# Side-chain replacements in a minibinder against a bacterial DUF5615 domain-containing protein

Target sequence: MLTIKEAGMLGATDTDHIALAKKEGRVIFTQDVDFLRLHAKGTEHCGIVYAQQQTPIGEIIRCLTLLHQILDYNDMQNHIEFL

Starting binder sequence: QSSDSSSEELRKAIKDFEKAVKEYKKAVKKGEADEETMQRVVDGFLRVLEALLGGKWPPIIMANPENFLRNVAQ

Structure prediction before any mutation:
């Protein structure tokens, strides 16, 4: 019912965002779990940083500041960092 | 104090982002949020990320900002 419709919509814009990010070598920031599913399916990317829906914005920024100090670009390839 | 070197760009980006968030939350409360107010929040956040990561990583892209905007509005 609703899952079939959502599955049909899932691939259109999400695939475009991953393709653009990969083409430009850019890490993706998102709070949309659909990107976790695309990763789990084997879609290649240059890195995803994911934050749960209710993560305070200040915490997201502080976690990204720490991430900047710990990981380099190559560490992010095909990797998901959960904030 | 306003001439602090290494973090001044990040501090300004955060300040600009916080201003955009305040205006967006006000617009949401009035039922007047539009594409412009939403885009300023997203752009402000991306400028914060650029200040954090621009010398080490290519610019980050935000995917599907609707969830992020919902988080901001809380």
């Amino acid at each position: 019912m609703l899952t079939i419709k959502e599955a049909g919509m899932l691939g259109a814009t999400d695939t475009d965002h991953i393709a653009l990010a990969k083409k430009e070598g850019r890490v993706i920031f998102t709070q949309d779990v659909d990107f976790l599913r695309l990763h789990a399916k084997g879609t290649e990317h240059c890195g995803i940083v994911y934050a749960q829906q209710q993560t305070p914005i200040g915490e997201i920024i502080r976690c990204l500041t720490l991430l900047h100090q710990i990981l380099d670009y190559n560490d992010m390839q095909n990797h998901i960092e959960f904030l | 104090q306003s001439s602090d070197s290494s973090s001044e760009e990040l501090r300004k980006a955060i300040k600009d982002f916080e201003k955009a968030v305040k205006e967006y939350k006000k617009a949401v409360k009035k039922g007047e949020a539009d594409e412009e107010t939403m885009q300023r929040v997203v752009d402000g956040f991306l400028r914060v990320l650029e200040a954090l990561l621009g010398g080490k990583w290519p610019p980050i892209i935000m995917a599907n900002p609707e969830n992020f905007l919902r988080n901001v509005a809380q």

Every structure and binding outcome described here was computed rather than measured.

## Phe45 to Leu and Val72 to Ala

The first candidate shortened binder Phe45, which lay against target Phe29 and Ile60, and binder Val72, which touched target Ile57. It was predicted to bind far more loosely than the starting design, which remained the reference. No reliable complex emerged, possibly because too much hydrophobic bulk had been removed.

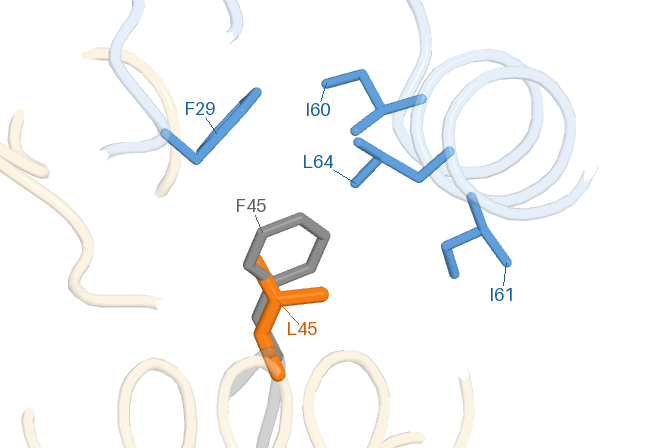
Phe45 to Leu near target Phe29, Ile60, Ile61 and Leu64, with the old side chain gray, the new one orange and target residues blue. Dashes in these pictures mark polar contacts in a single prediction; the description keeps to bonds found in a majority of the models.

## Glu8 to Arg and Ile61 to Thr

Binder Glu8 had no lasting target contact, while loop residue Ile61 touched target Leu20, Arg26 and Ile28 and formed backbone hydrogen bonds with Val27 and Phe29. The candidate was predicted to outperform the reference and replaced it. Arg8 made no steady contact, and Thr61 lost Leu20 but kept the rest. Threonine suits extended backbones and may have favored this strand pairing, although neither replacement was tested alone.

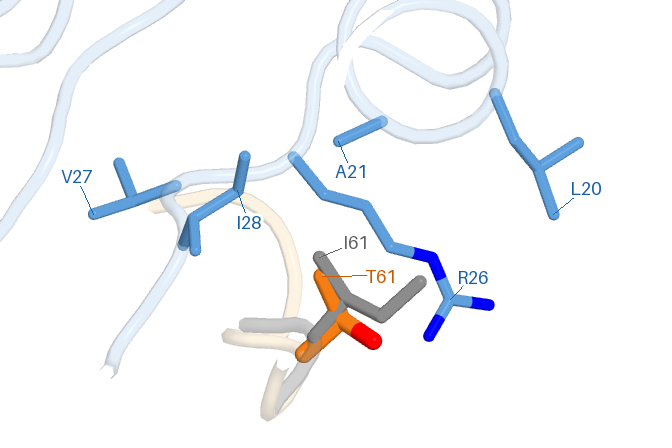
Ile61 to Thr beside target Leu20, Arg26, Val27 and Ile28.

## Pro58 to Tyr and Val72 to Trp

Aromatic residues replaced binder Pro58, which touched target Gly25 and Tyr73, and Val72, which met target Ile57. In models of the complex, this candidate bound far less favorably than the reference and was dropped. Tyr58 reached target Val27, Asp72, Tyr73 and Met76, and Trp72 retained Ile57. However, binder Trp57 lost target Met76 and binder Ile60 lost Phe29, suggesting that the added bulk displaced neighbors.

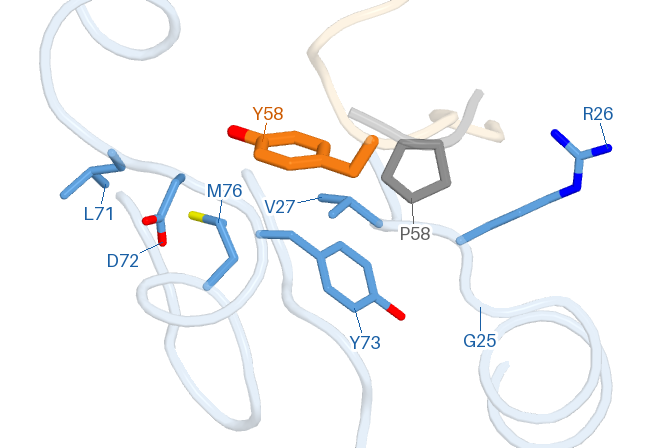
Pro58 to Tyr near target Gly25, Val27, Asp72, Tyr73 and Met76.

## Pro59 to Leu

Binder Pro59 only grazed target Arg26 and Val27. Leucine here was a large predicted setback for binding, and proline stayed. Leu59 did rest against Arg26, so the proline probably mattered for holding the loop in shape rather than for its contacts.

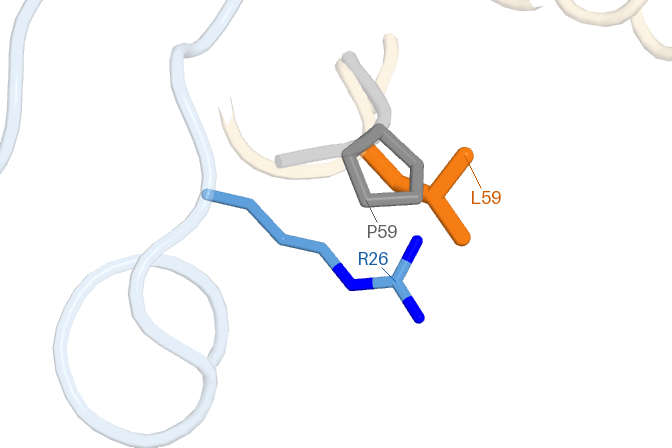
Pro59 to Leu beside target Arg26.

## Met62 to Leu

Binder Met62 lay against target Phe29. The leucine candidate was predicted to bind more loosely than the reference and was set aside. Leu62 still touched Phe29, so the contacts did not explain the decline; its shorter, branched side chain may have fitted the ring less well.

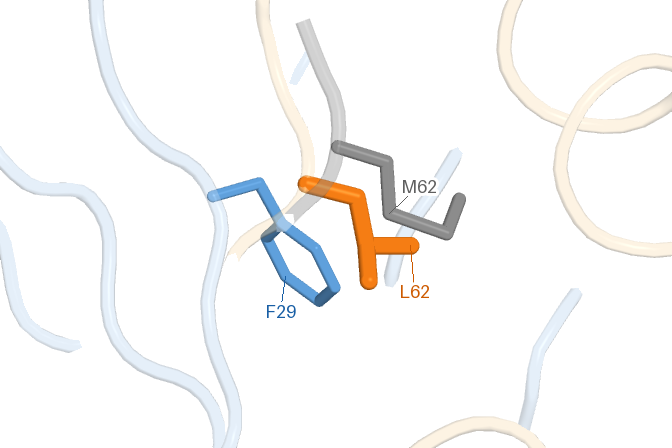
Met62 to Leu beside target Phe29.

## Met62 to Phe

Phenylalanine was next placed at the same position, where methionine met target Phe29. This candidate was predicted to match the reference, which was retained. Phe62 kept the contact, while elsewhere hydrogen bonds were gained and some packing was lost. An aromatic ring, unlike leucine, apparently offered enough reach to substitute for methionine.

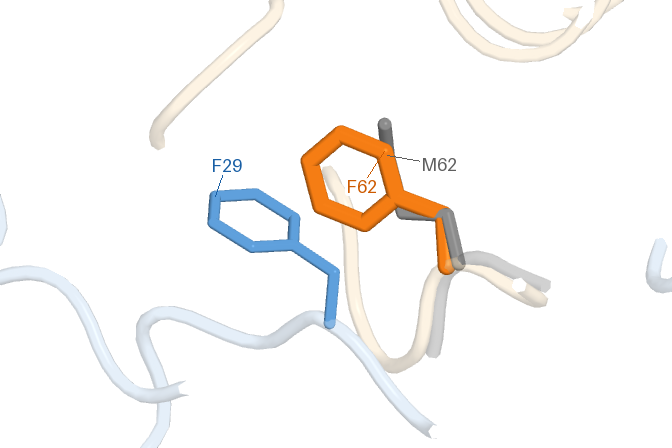
Met62 to Phe beside target Phe29.

## Val28 to Ala and Ala51 to Val

Neither Val28, in the binder's first helix, nor Ala51, in its second, consistently touched the target. The modelled candidate bound about as favorably as the reference and was not adopted. Both new residues also stayed clear, which probably explained the tolerance.

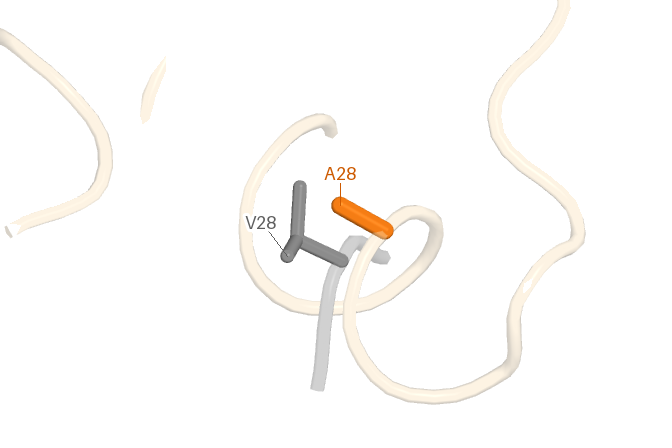
Val28 to Ala, with no target residue close enough to draw.

## Phe45 to Leu and Phe68 to Ala

Binder Phe45 contacted target Phe29, Ile60 and Ile61, and Phe68 in the third helix contacted Phe29 and Ile57. Together, the replacements were a severe predicted setback and were discarded. Again, no dependable binding arrangement was found. Both candidates containing Leu45 had also shortened a residue facing Ile57, implicating this hydrophobic cluster without isolating any member.

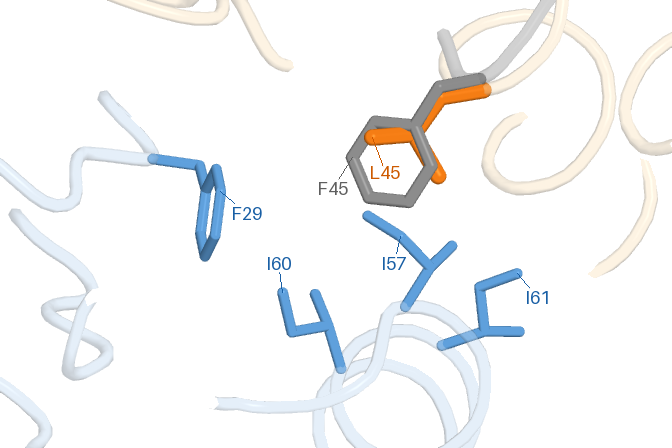
Phe45 to Leu near target Phe29, Ile57, Ile60 and Ile61.

## Lys56 to Tyr

Lys56, in the binder's loop, rested against target His68. Predicted binding with tyrosine was looser than that of the reference, so lysine was kept. Tyr56 preserved the contact, but binder Ile60 lost target Phe29. A flexible, positive side chain may have better suited a site near target Asp72.

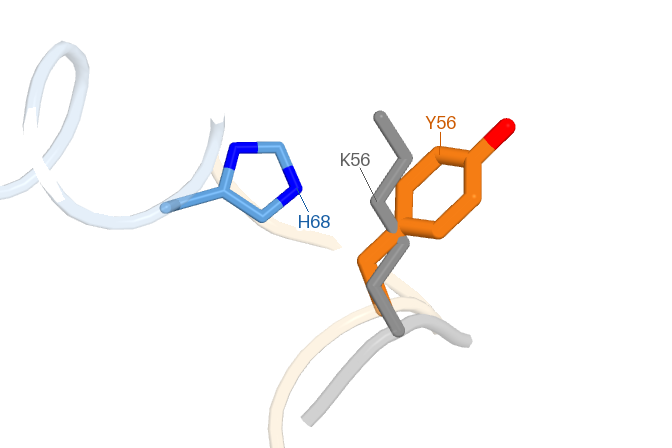
Lys56 to Tyr beside target His68.

## Asn64 to Gly

Binder Asn64 hydrogen-bonded to target Asp14, His17 and Asp32 and lay against Asp32 and Phe35. The glycine candidate outperformed the reference in the predictions and took its place. Gly64 only brushed the target, but binder Lys56 gained a hydrogen bond to the target Leu71 backbone, and binder Trp57 met target Tyr73. Glycine may have relaxed the loop, and the lost hydrogen bonds may have been worth little in competition with water.

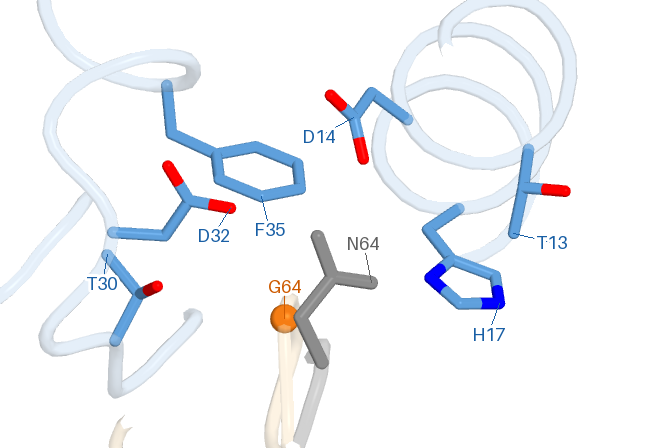
Asn64 to Gly near target Asp14, His17, Asp32 and Phe35.

## Pro58 to Glu and Gln74 to Glu

Binder Pro58 touched target Gly25 and Tyr73, while terminal Gln74 skimmed target Gln53 and Gln54. In the computed complex, the candidate bound less favorably than the reference and was not retained. Glu58 kept Gly25 but lost Tyr73, and Glu74 had no stable contact. Losing proline's rigidity or adding two negative charges could have been responsible.

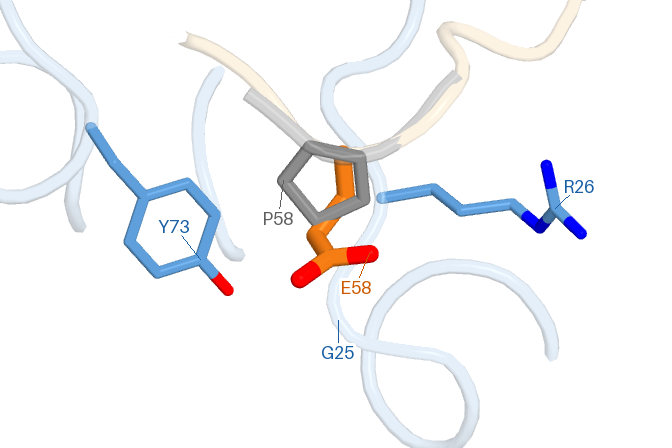
Pro58 to Glu near target Gly25, Arg26 and Tyr73.

## Ser6 to Arg and Gly55 to Pro

Binder Ser6, in the first helix, and Gly55, in the loop, both lacked steady target contacts. The replacements brought a predicted improvement in binding, and this candidate became the reference. Neither new residue engaged the target, although binder Asn71 gained packing against target Gln31. Proline may have stiffened the loop, or arginine improved the charge balance, but their effects could not be separated.

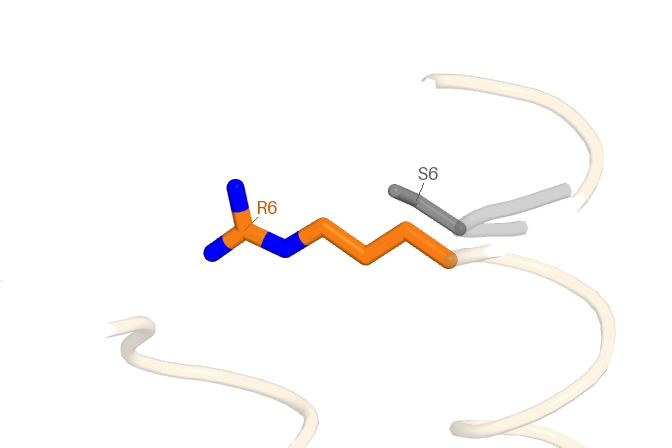
Ser6 to Arg, with no target residue within drawing range.

## Phe17 to Ile

Phe17 extended from the binder's first helix to target Ile57. The isoleucine candidate was predicted to be a looser binder than the reference and was dropped. Ile17 no longer held any target contact, suggesting that hydrophobicity was insufficient without the ring's reach.

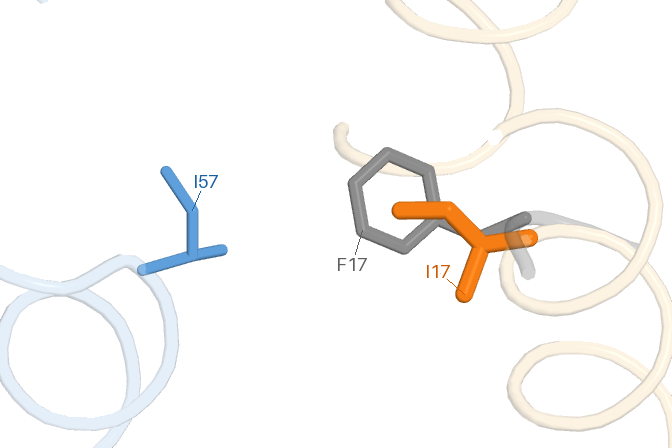
Phe17 to Ile near target Ile57.

## Glu66 to Asp

Glu66, in the binder's third helix, had no persistent target partner. With aspartate, the binder was expected to match the reference, which stayed unchanged. Asp66 likewise had none and preserved the charge. Binder Asn67 lost a hydrogen bond to the target Gln31 backbone at no apparent cost.

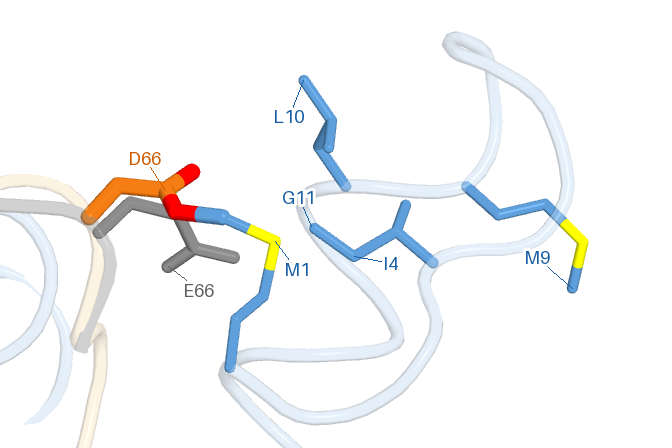
Glu66 to Asp, with target Met1, Ile4, Met9, Leu10 and Gly11.

## Val21 to Ala and Ala63 to Leu

Binder Val21 made no regular target contact, whereas Ala63 touched target Phe35 and hydrogen-bonded through its backbone to Phe29 and Thr30. The modelled candidate bound less favorably than the reference and was set aside. Ala21 remained out of contact, while Leu63 kept these interactions and added target His17, Ile18 and Ile28. Leucine may have crowded the site, or Ala21 may have loosened the binder's own packing.

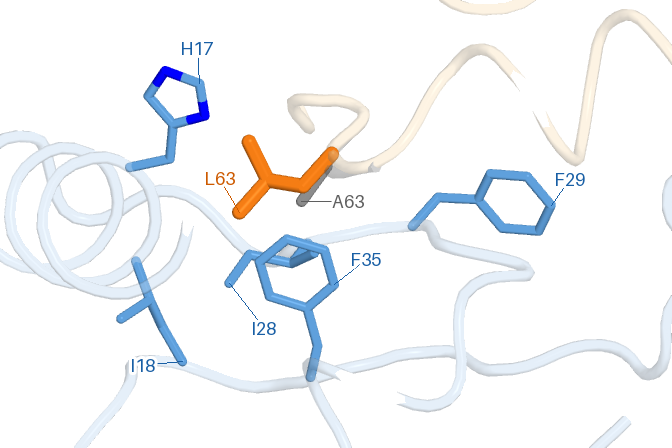
Ala63 to Leu among target His17, Ile18, Ile28, Phe29 and Phe35.

## Leu53 to Tyr and Met62 to Thr

Binder Leu53 lay against target Thr65 and His68, and Met62 against Phe29. The pair of replacements was a large predicted setback and was not carried forward. Tyr53 added a hydrogen bond to the target Leu64 backbone, but Thr62 scarcely reached Phe29, and binder Lys56 and Trp57 lost contacts. Shortening position 62 was a plausible cause, given the leucine result, though tyrosine may also have disturbed the loop.

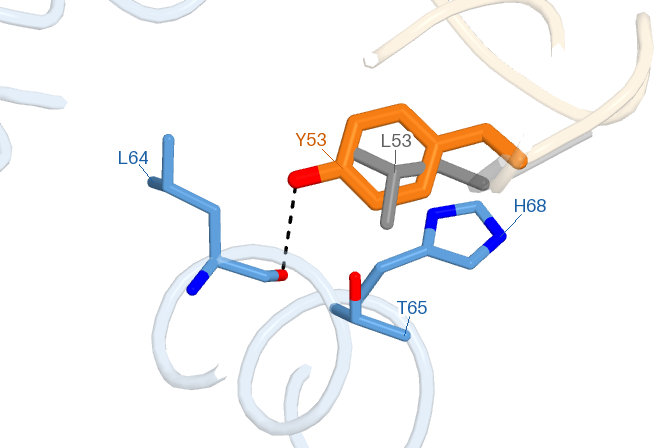
Leu53 to Tyr beside target Leu64, Thr65 and His68.

## Thr61 to Glu and Asn71 to Gln

Binder Thr61 touched target Arg26 and Ile28 while pairing with the Val27 and Phe29 backbone. Binder Asn71 hydrogen-bonded to target Gln31 and the Thr55 backbone. Predicted binding was far looser than for the reference, which was kept. Glu61 maintained the pairing but lost Ile28, and Gln71 exchanged Gln31 for Gln54. A charge beside hydrophobic Ile28, or an amide too long for Gln31, may have been responsible.

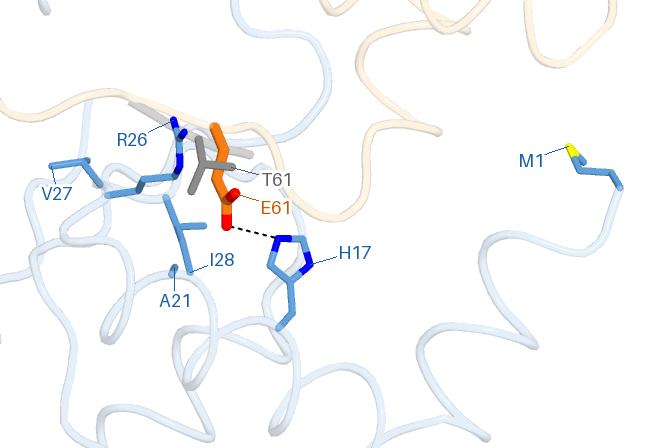
Thr61 to Glu near target Arg26, Val27 and Ile28.

## The final design and the target's preferences

The best design combined Ser6 to Arg, Glu8 to Arg, Gly55 to Pro, Ile61 to Thr and Asn64 to Gly. It was predicted to bind far better than the starting design, with a confidently modelled interface.

Final binder sequence: QSSDSRSRELRKAIKDFEKAVKEYKKAVKKGEADEETMQRVVDGFLRVLEALLGPKWPPITMAGPENFLRNVAQ

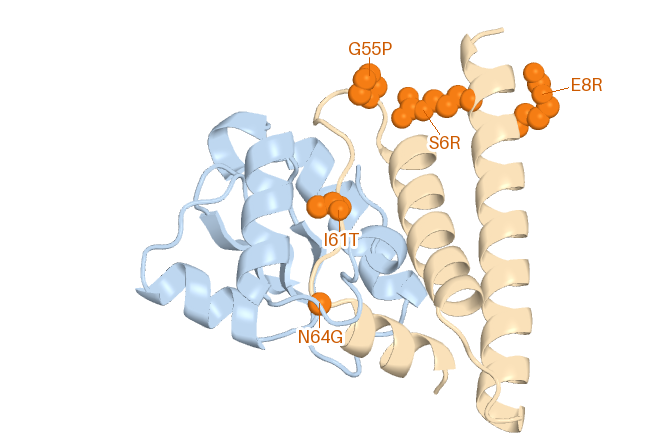
The final complex, with the target pale blue, the binder pale orange and side chains differing from the start as orange spheres.

The predictions favored a binder that paired its backbone at positions 61 and 63 with target Val27 and Phe29, and covered target Phe29 and Ile57 with hydrophobic side chains. These came from binder Phe17, Phe45, Phe68, Val72 and either methionine or phenylalanine at 62. Binder Leu49 and Leu53 covered the target helix from Leu64 to His68, while Trp57 lay between Val27 and Tyr73. Polar support came from binder Lys56, which formed a salt bridge with target Asp72, and from Asn67 and Asn71 at target Gln31.

In the loop, the predictions favored proline at 59 and glycine at 64 and, on evidence from paired replacements, proline at 55 and 58, threonine at 61 and alanine at 63. They argued against shrinking the hydrophobic cluster or placing tyrosine at 56 and, less directly, against glutamate at 58 or 61 and extra bulk at 53, 58, 63 or 72. Additional contacts alone were a poor guide to predicted binding.